Designing a minibinder against a Big-1 domain protein

The target is a Big-1 domain-containing protein from Enterobacteriaceae, possibly just one domain of it: MQSIGYTPIQERANVGTQEINCIDFCVKEGDTPVGGLTLSFLCNGHARLSHTTQVTDKQGIARVYLASETKEDVSIKAFYYDRGELNFQYAIVNFI

The starting binder has 65 residues: MRKVYRLLTDEEVRERESPELEKMLRFVLREMRKMGIKFQPFWFKGRFYGLDSDGNLYEIYEEEN

Folding the sequences together gives this model.
């Protein structure tokens, strides 16, 4: 069964400095990375995403960057459909 | 190259309908409304789509300049 995990690289960024949060979404089936999957991203608030979609690499990682001019907690949800299943996971990042 | 956002006609939507696409559209629209998103691109079965908050479906593709 496939699952999405995530690893935030930088969870906090200063508002108005063009600082960027970076999130690695990782897709695995059991312990095996799943490469070549196209993830899509939903993002609330005033944050801007670097990519609306991103493909997982050989380590199963899809990296996305977020920037915001607003102090806020931003929810980002990664999702994909594969082999009859809709999978998703969310991350929360802060702009302070 | 440039991105084009083409609104699908009702006939085009019916041609692509499937239980799987309906499940994806329902999910995306629900999340858009919950999160306050007015337009959401997403990838589904080899195609790049866009969905607006009124439920209109777009196809997203690149064209030569």
């Amino acid at each position: 069964m496939q699952s999405i995990g995530y690893t935030p690289i930088q969870e906090r960024a200063n508002v108005g400095t063009q600082e960027i949060n970076c999130i690695d979404f990782c897709v695995k089936e059991g312990d095996t990375p799943v490469g070549g999957l196209t993830l899509s991203f939903l993002c609330n608030g005033h944050a801007r995403l670097s990519h609306t979609t991103q493909v997982t690499d050989k380590q199963g990682i899809a990296r996305v960057y977020l920037a915001s001019e607003t102090k806020e907690d931003v929810s980002i949800k990664a999702f994909y459909y594969d082999r009859g299943e809709l999978n998703f996971q969310y991350a929360i990042v802060n702009f302070i | 190259m440039r991105k084009v956002y083409r609104l699908l006609t009702d006939e085009e939507v019916r041609e692509r309908e499937s239980p799987e696409l309906e499940k994806m559209l329902r999910f995306v629209l629900r999340e858009m409304r919950k999160m306050g998103i007015k337009f959401q691109p997403f990838w589904f079965k080899g195609r790049f789509y866009g969905l607006d908050s009124d439920g209109n479906l777009y196809e997203i593709y690149e064209e030569e300049n």

The site lies mostly on the target's strands. The binder's second helix rests against target Leu42, Lys77, Phe79, Tyr81, Leu86 and Phe88, while its second strand runs past target Thr38, Ser40 and Phe41. Every structure and binding outcome here comes from computation, not experiment.

Each mutant is built from, and compared with, the best design so far, called the parent sequence. Residues belong to the binder unless marked as the target's.

1. Q: What do Met35Tyr and Trp43Asp do? A: Predicted binding is about unchanged, and the parent sequence stays. On the second helix, Tyr35 keeps methionine's contacts with target Leu42 and Asn44 but drops Cys43 and Ser75. On the second strand, Asp43 still touches target Thr38 and hydrogen-bonds to Ser40 through its backbone, which needs no particular side chain.

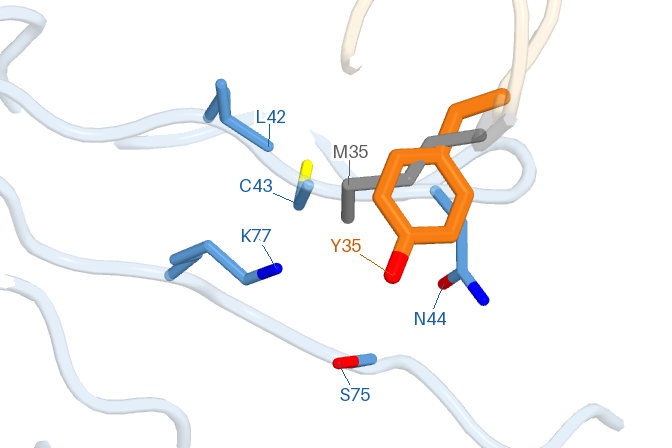
Met35Tyr beside target Leu42, Cys43 and Asn44, with the old side chain gray, the new one orange and target residues blue. These views use one predicted model apiece and draw its polar contacts as dashes; a bond that most other predictions lack is treated as absent in the text.

2. Q: How do Phe42Gln and Phe48Leu fare? A: They bring a large predicted loss, with no reliable bound structure. In the parent sequence, Phe42 on the second strand meets target Phe79, and Phe48 on the third meets target Thr53. Replacing an aromatic contact with polar glutamine may be costly, though either substitution could contribute.

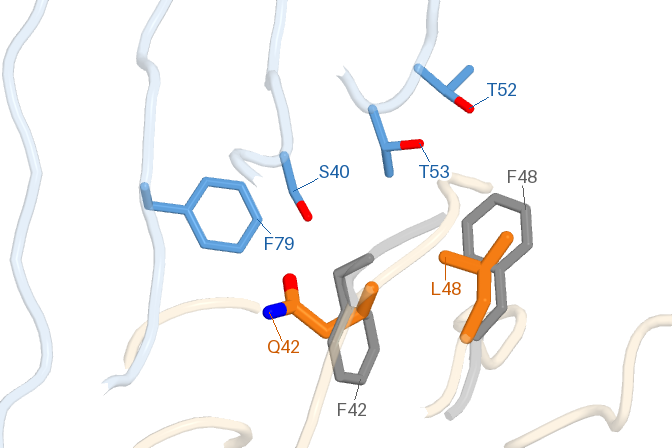
Phe42Gln and Phe48Leu overlaid on the parent pose, with target Phe79 and Thr53.

3. Q: What about Lys23Glu with Trp43Ala? A: The result is a predicted gain, and both are carried forward. On the second helix, Lys23 only grazes target Gly84 and Leu86, whereas Glu23 settles against Leu86. Ala43 retains the target Thr38 contact and the backbone bond to Ser40, again suggesting that tryptophan's bulk is unnecessary.

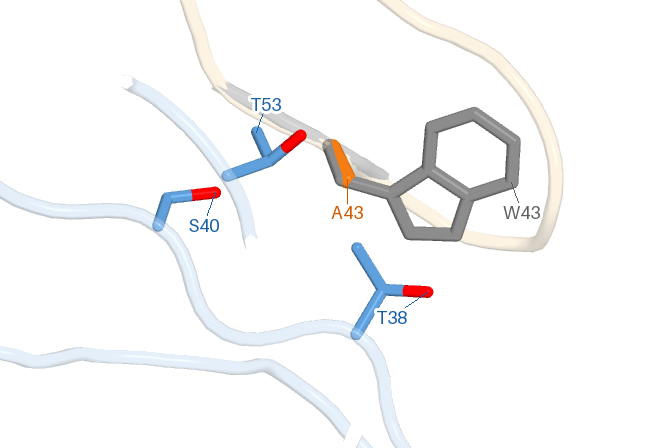
Trp43Ala near target Thr38 and Ser40.

4. Q: What follows from Lys3Gln, Glu20Gln, Phe27Arg and Phe44Ile? A: The predicted loss is large, and no dependable complex emerges. Lys3, on the first strand, only brushes target Thr52, while helical Glu20 and strand residue Phe44 both contact target Tyr81. Phe27Arg is a plausible cause, since it puts a charge where a ring on the helix meets the target's hydrophobic Phe79, Leu86 and Phe88.

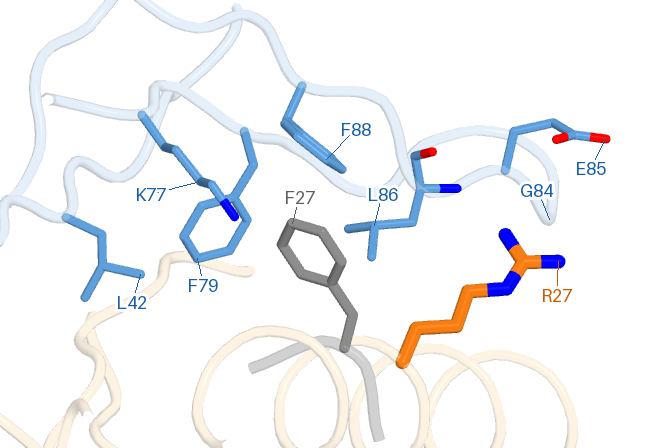
Phe27Arg among target Lys77, Phe79, Leu86 and Phe88.

5. Q: How does Glu20Leu with Gln40Leu compare? A: This mutant shows a large predicted loss and cannot be placed confidently. Glu20 normally lies against target Tyr81. Gln40, on the second strand, touches target Leu42 and hydrogen-bonds to the backbone of target Phe41, a bond that leucine's side chain cannot make.

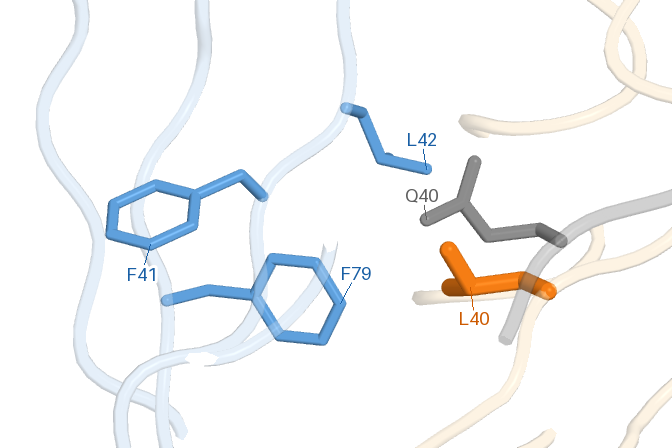
Gln40Leu near target Phe41 and Leu42.

6. Q: What happens with Glu20Asp and Glu23Pro? A: Together they give a large predicted loss. Asp20 stays against target Tyr81 and even adds a hydrogen bond to it, but Pro23 loses the contact with target Leu86. Proline lacks the backbone NH that helices rely on, so it may distort the second helix.

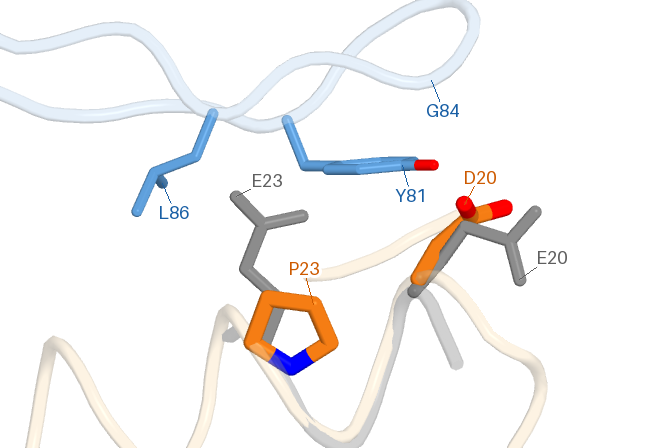
Glu20Asp and Glu23Pro with target Tyr81 and Leu86.

7. Q: And Glu23Tyr with Lys45Leu? A: The outcome is a predicted loss. Tyr23 still reaches target Leu86, and Leu45, in a loop, touches target Tyr81 as lysine does. Both replacements are more hydrophobic, but the unchanged contacts do not explain the decline.

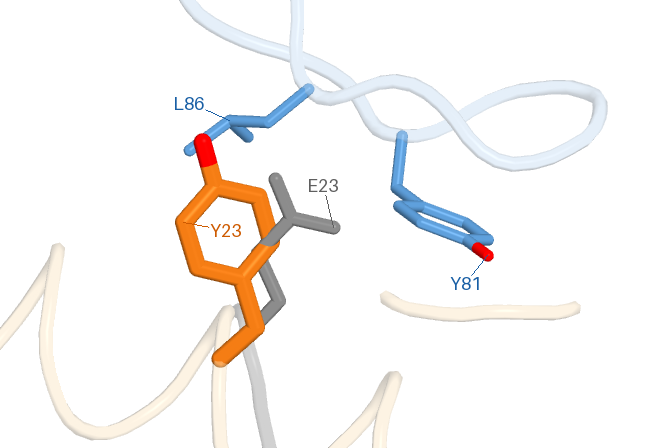
Glu23Tyr near target Tyr81 and Leu86.

8. Q: Where do Glu20Leu and Gln40Phe lead? A: They lead to a large predicted loss, with no trustworthy pose. Like leucine, phenylalanine cannot supply Gln40's hydrogen bond to target Phe41. However, Glu20Leu, beside target Tyr81, appears in both mutants and could account for both results.

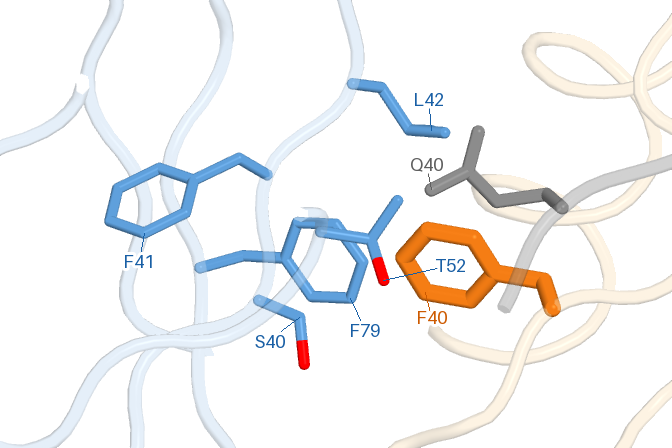
Gln40Phe beside target Phe41 and Leu42.

9. Q: What is the effect of Glu20Asp and Met35Pro? A: A large loss is predicted, and the binding position becomes uncertain. Aspartate shortens the side chain facing target Tyr81. Proline replaces a methionine that spans target Leu42, Cys43 and Asn44, and may disturb the end of the helix.

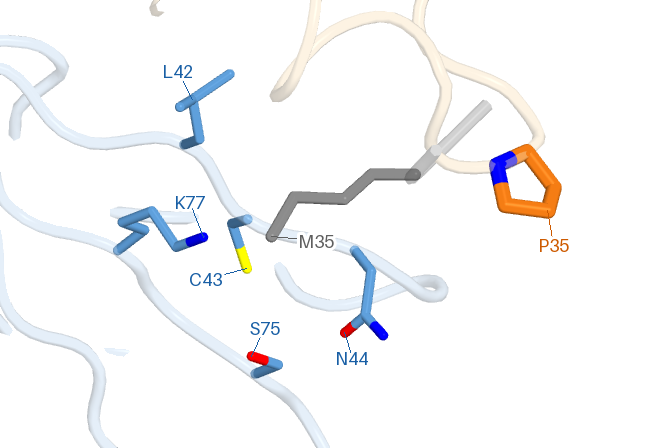
Met35Pro overlaid on the parent pose, near target Leu42, Cys43 and Asn44.

10. Q: How do Lys34Glu and Met35Asn perform? A: They produce a predicted gain and join the parent sequence. Asn35 keeps only the contact with target Asn44, a suitably polar neighbour. Neither Lys34 nor Glu34 touches the target consistently, but Lys34 sits near target Lys77 in the starting model, so reversing its charge may ease repulsion.

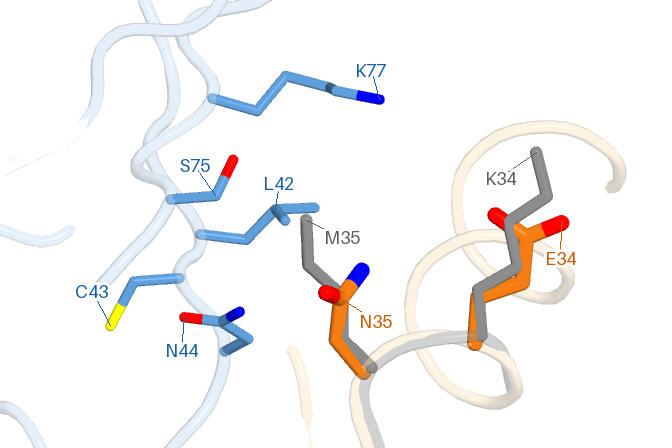
Met35Asn and Lys34Glu with target Asn44 and Lys77.

11. Q: What do Lys3Gln, Glu20Trp, Glu23Tyr and Asn35Thr do together? A: They cause a large predicted loss, leaving no convincing complex. Two bulky rings replace the glutamates facing target Tyr81 and Leu86, possibly crowding that patch. Thr35 alters the residue beside target Asn44, while Lys3 has no regular contact to lose.

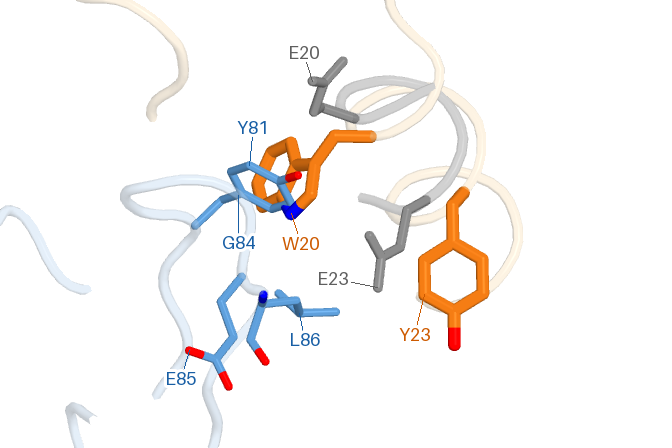
Glu20Trp and Glu23Tyr overlaid on the parent pose, with target Tyr81 and Leu86.

12. Q: What comes of Phe44Leu, Lys45Gly, Phe48Glu and Glu59Leu? A: This mutant makes a predicted gain and becomes the parent sequence. Leu44 keeps contact with target Tyr81, Gly45 gives it up, and Glu48 only skims target Thr52 and Thr53. Position 59, on the fourth strand, has no stable target contact either way. Meanwhile, Glu23 gains contact with target Tyr81, and Met24 with target Tyr80 and Tyr81. Smaller residues at 44 and 45 may let the helix settle closer.

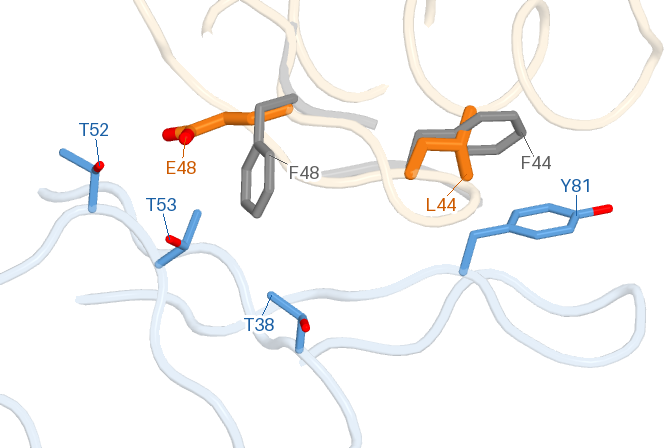
Phe48Glu and Phe44Leu with target Thr52, Thr53 and Tyr81.

13. Q: How about Phe27Asn, Glu31Val, Phe42Tyr and Glu48Tyr? A: The prediction is a large loss, without a reliable pose. Asn27 removes the ring against target Phe79, Leu86 and Phe88, and Val31 cannot form helical Glu31's salt bridge with target Lys77. Tyr42 adds a hydroxyl near target Phe79, while Tyr48 replaces a marginal contact. Several of these could matter.

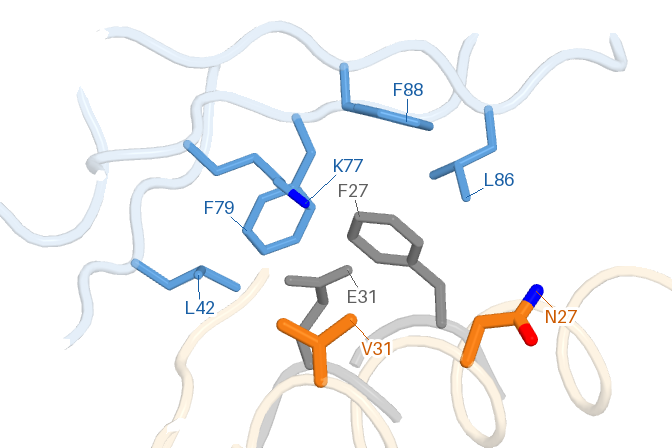
Phe27Asn and Glu31Val overlaid on the parent pose, with target Lys77, Phe79, Leu86 and Phe88.

14. Q: What do Ser18Thr and Glu62Asp change? A: They yield a predicted loss. Position 18 lies in a loop and 62 on the fourth strand. Neither holds a target contact before or after these conservative substitutions, so the interface offers no explanation.

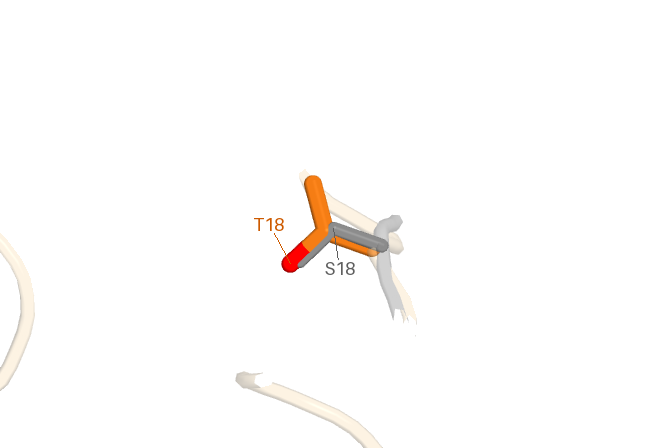
Ser18Thr, with no target residue close enough to draw.

15. Q: How do Met32Ile and Lys38Val turn out? A: Here the model predicts a loss. Neither helix position 32 nor loop position 38 consistently touches the target in either form. The beta-branched replacements might affect the binder's own shape, but that is a guess.

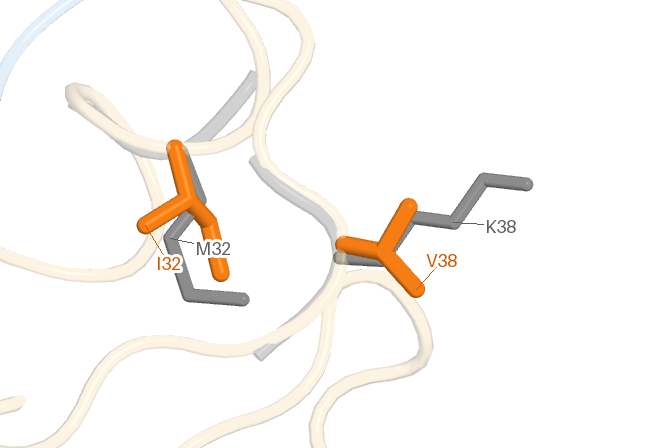
Met32Ile and Lys38Val, with no target residue near enough to show.

16. Q: What about Lys3Arg and Leu29Lys? A: Predicted binding holds roughly level, so the parent sequence remains. Arg3 grazes target Thr52 just as lysine does, and helix position 29 stays out of contact. Glu48 picks up a hydrogen bond to target Thr52, with no evident net benefit.

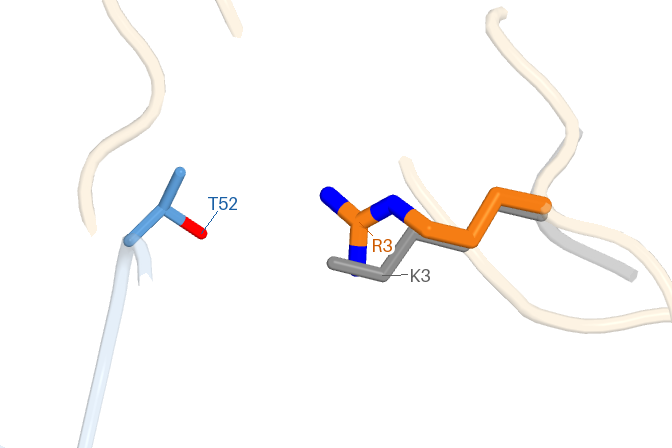
Lys3Arg near target Thr52.

17. Q: What happens with Met24Gln and Phe42Arg? A: A large predicted loss follows, and the complex cannot be modelled confidently. In the parent sequence, Met24 lies across target Phe79, Tyr80 and Tyr81, and Phe42 also meets Phe79. A polar amide and a charged side chain probably suit this aromatic surface poorly.

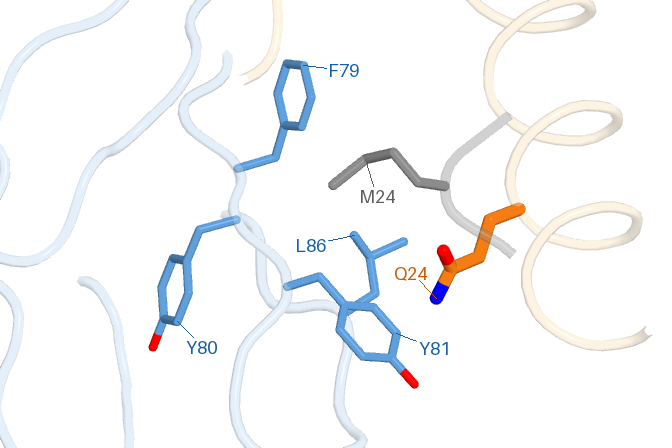
Met24Gln overlaid on the parent pose, with target Phe79, Tyr80 and Tyr81.

The best design overall is mutant 12, with a confidently modelled interface and a large predicted gain over the start. It carries Lys23Glu, Lys34Glu, Met35Asn, Trp43Ala, Phe44Leu, Lys45Gly, Phe48Glu and Glu59Leu.

Its sequence is: MRKVYRLLTDEEVRERESPELEEMLRFVLREMRENGIKFQPFALGGREYGLDSDGNLYLIYEEEN

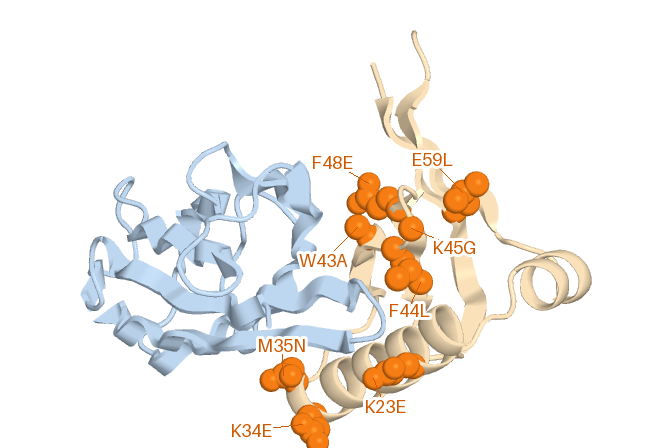
The whole final complex, with the target pale blue, the binder pale orange and side chains that differ from the start as orange spheres.

What does this target want? Because substitutions always come in groups, each position's role is an inference. The predictions favor hydrophobic Met24, Phe27, Val28 and Phe42 around target Phe79, with Phe27 also covering target Leu86 and Phe88. Around target Tyr81, they favor Glu20, Glu23 and Leu44, followed by glycine at 45. Every mutant that replaces Glu20 shows a large predicted loss.

The favored polar anchors are Glu31, paired with target Lys77, and Gln40, bonded to the backbone of target Phe41. Position 43 bonds to target Ser40 through its backbone, so alanine suffices. Ile37 and Pro41 add contacts with target Leu42 and Thr52, respectively, and the rim accepts polar Glu34, Asn35 and Glu48.

The predictions argue against polar or charged replacements at 24, 27 and 42, proline in the second helix, and hydrophobic replacements for Glu20, Glu23, Glu31 or Gln40. They also caution against assuming that a substitution outside the interface is harmless.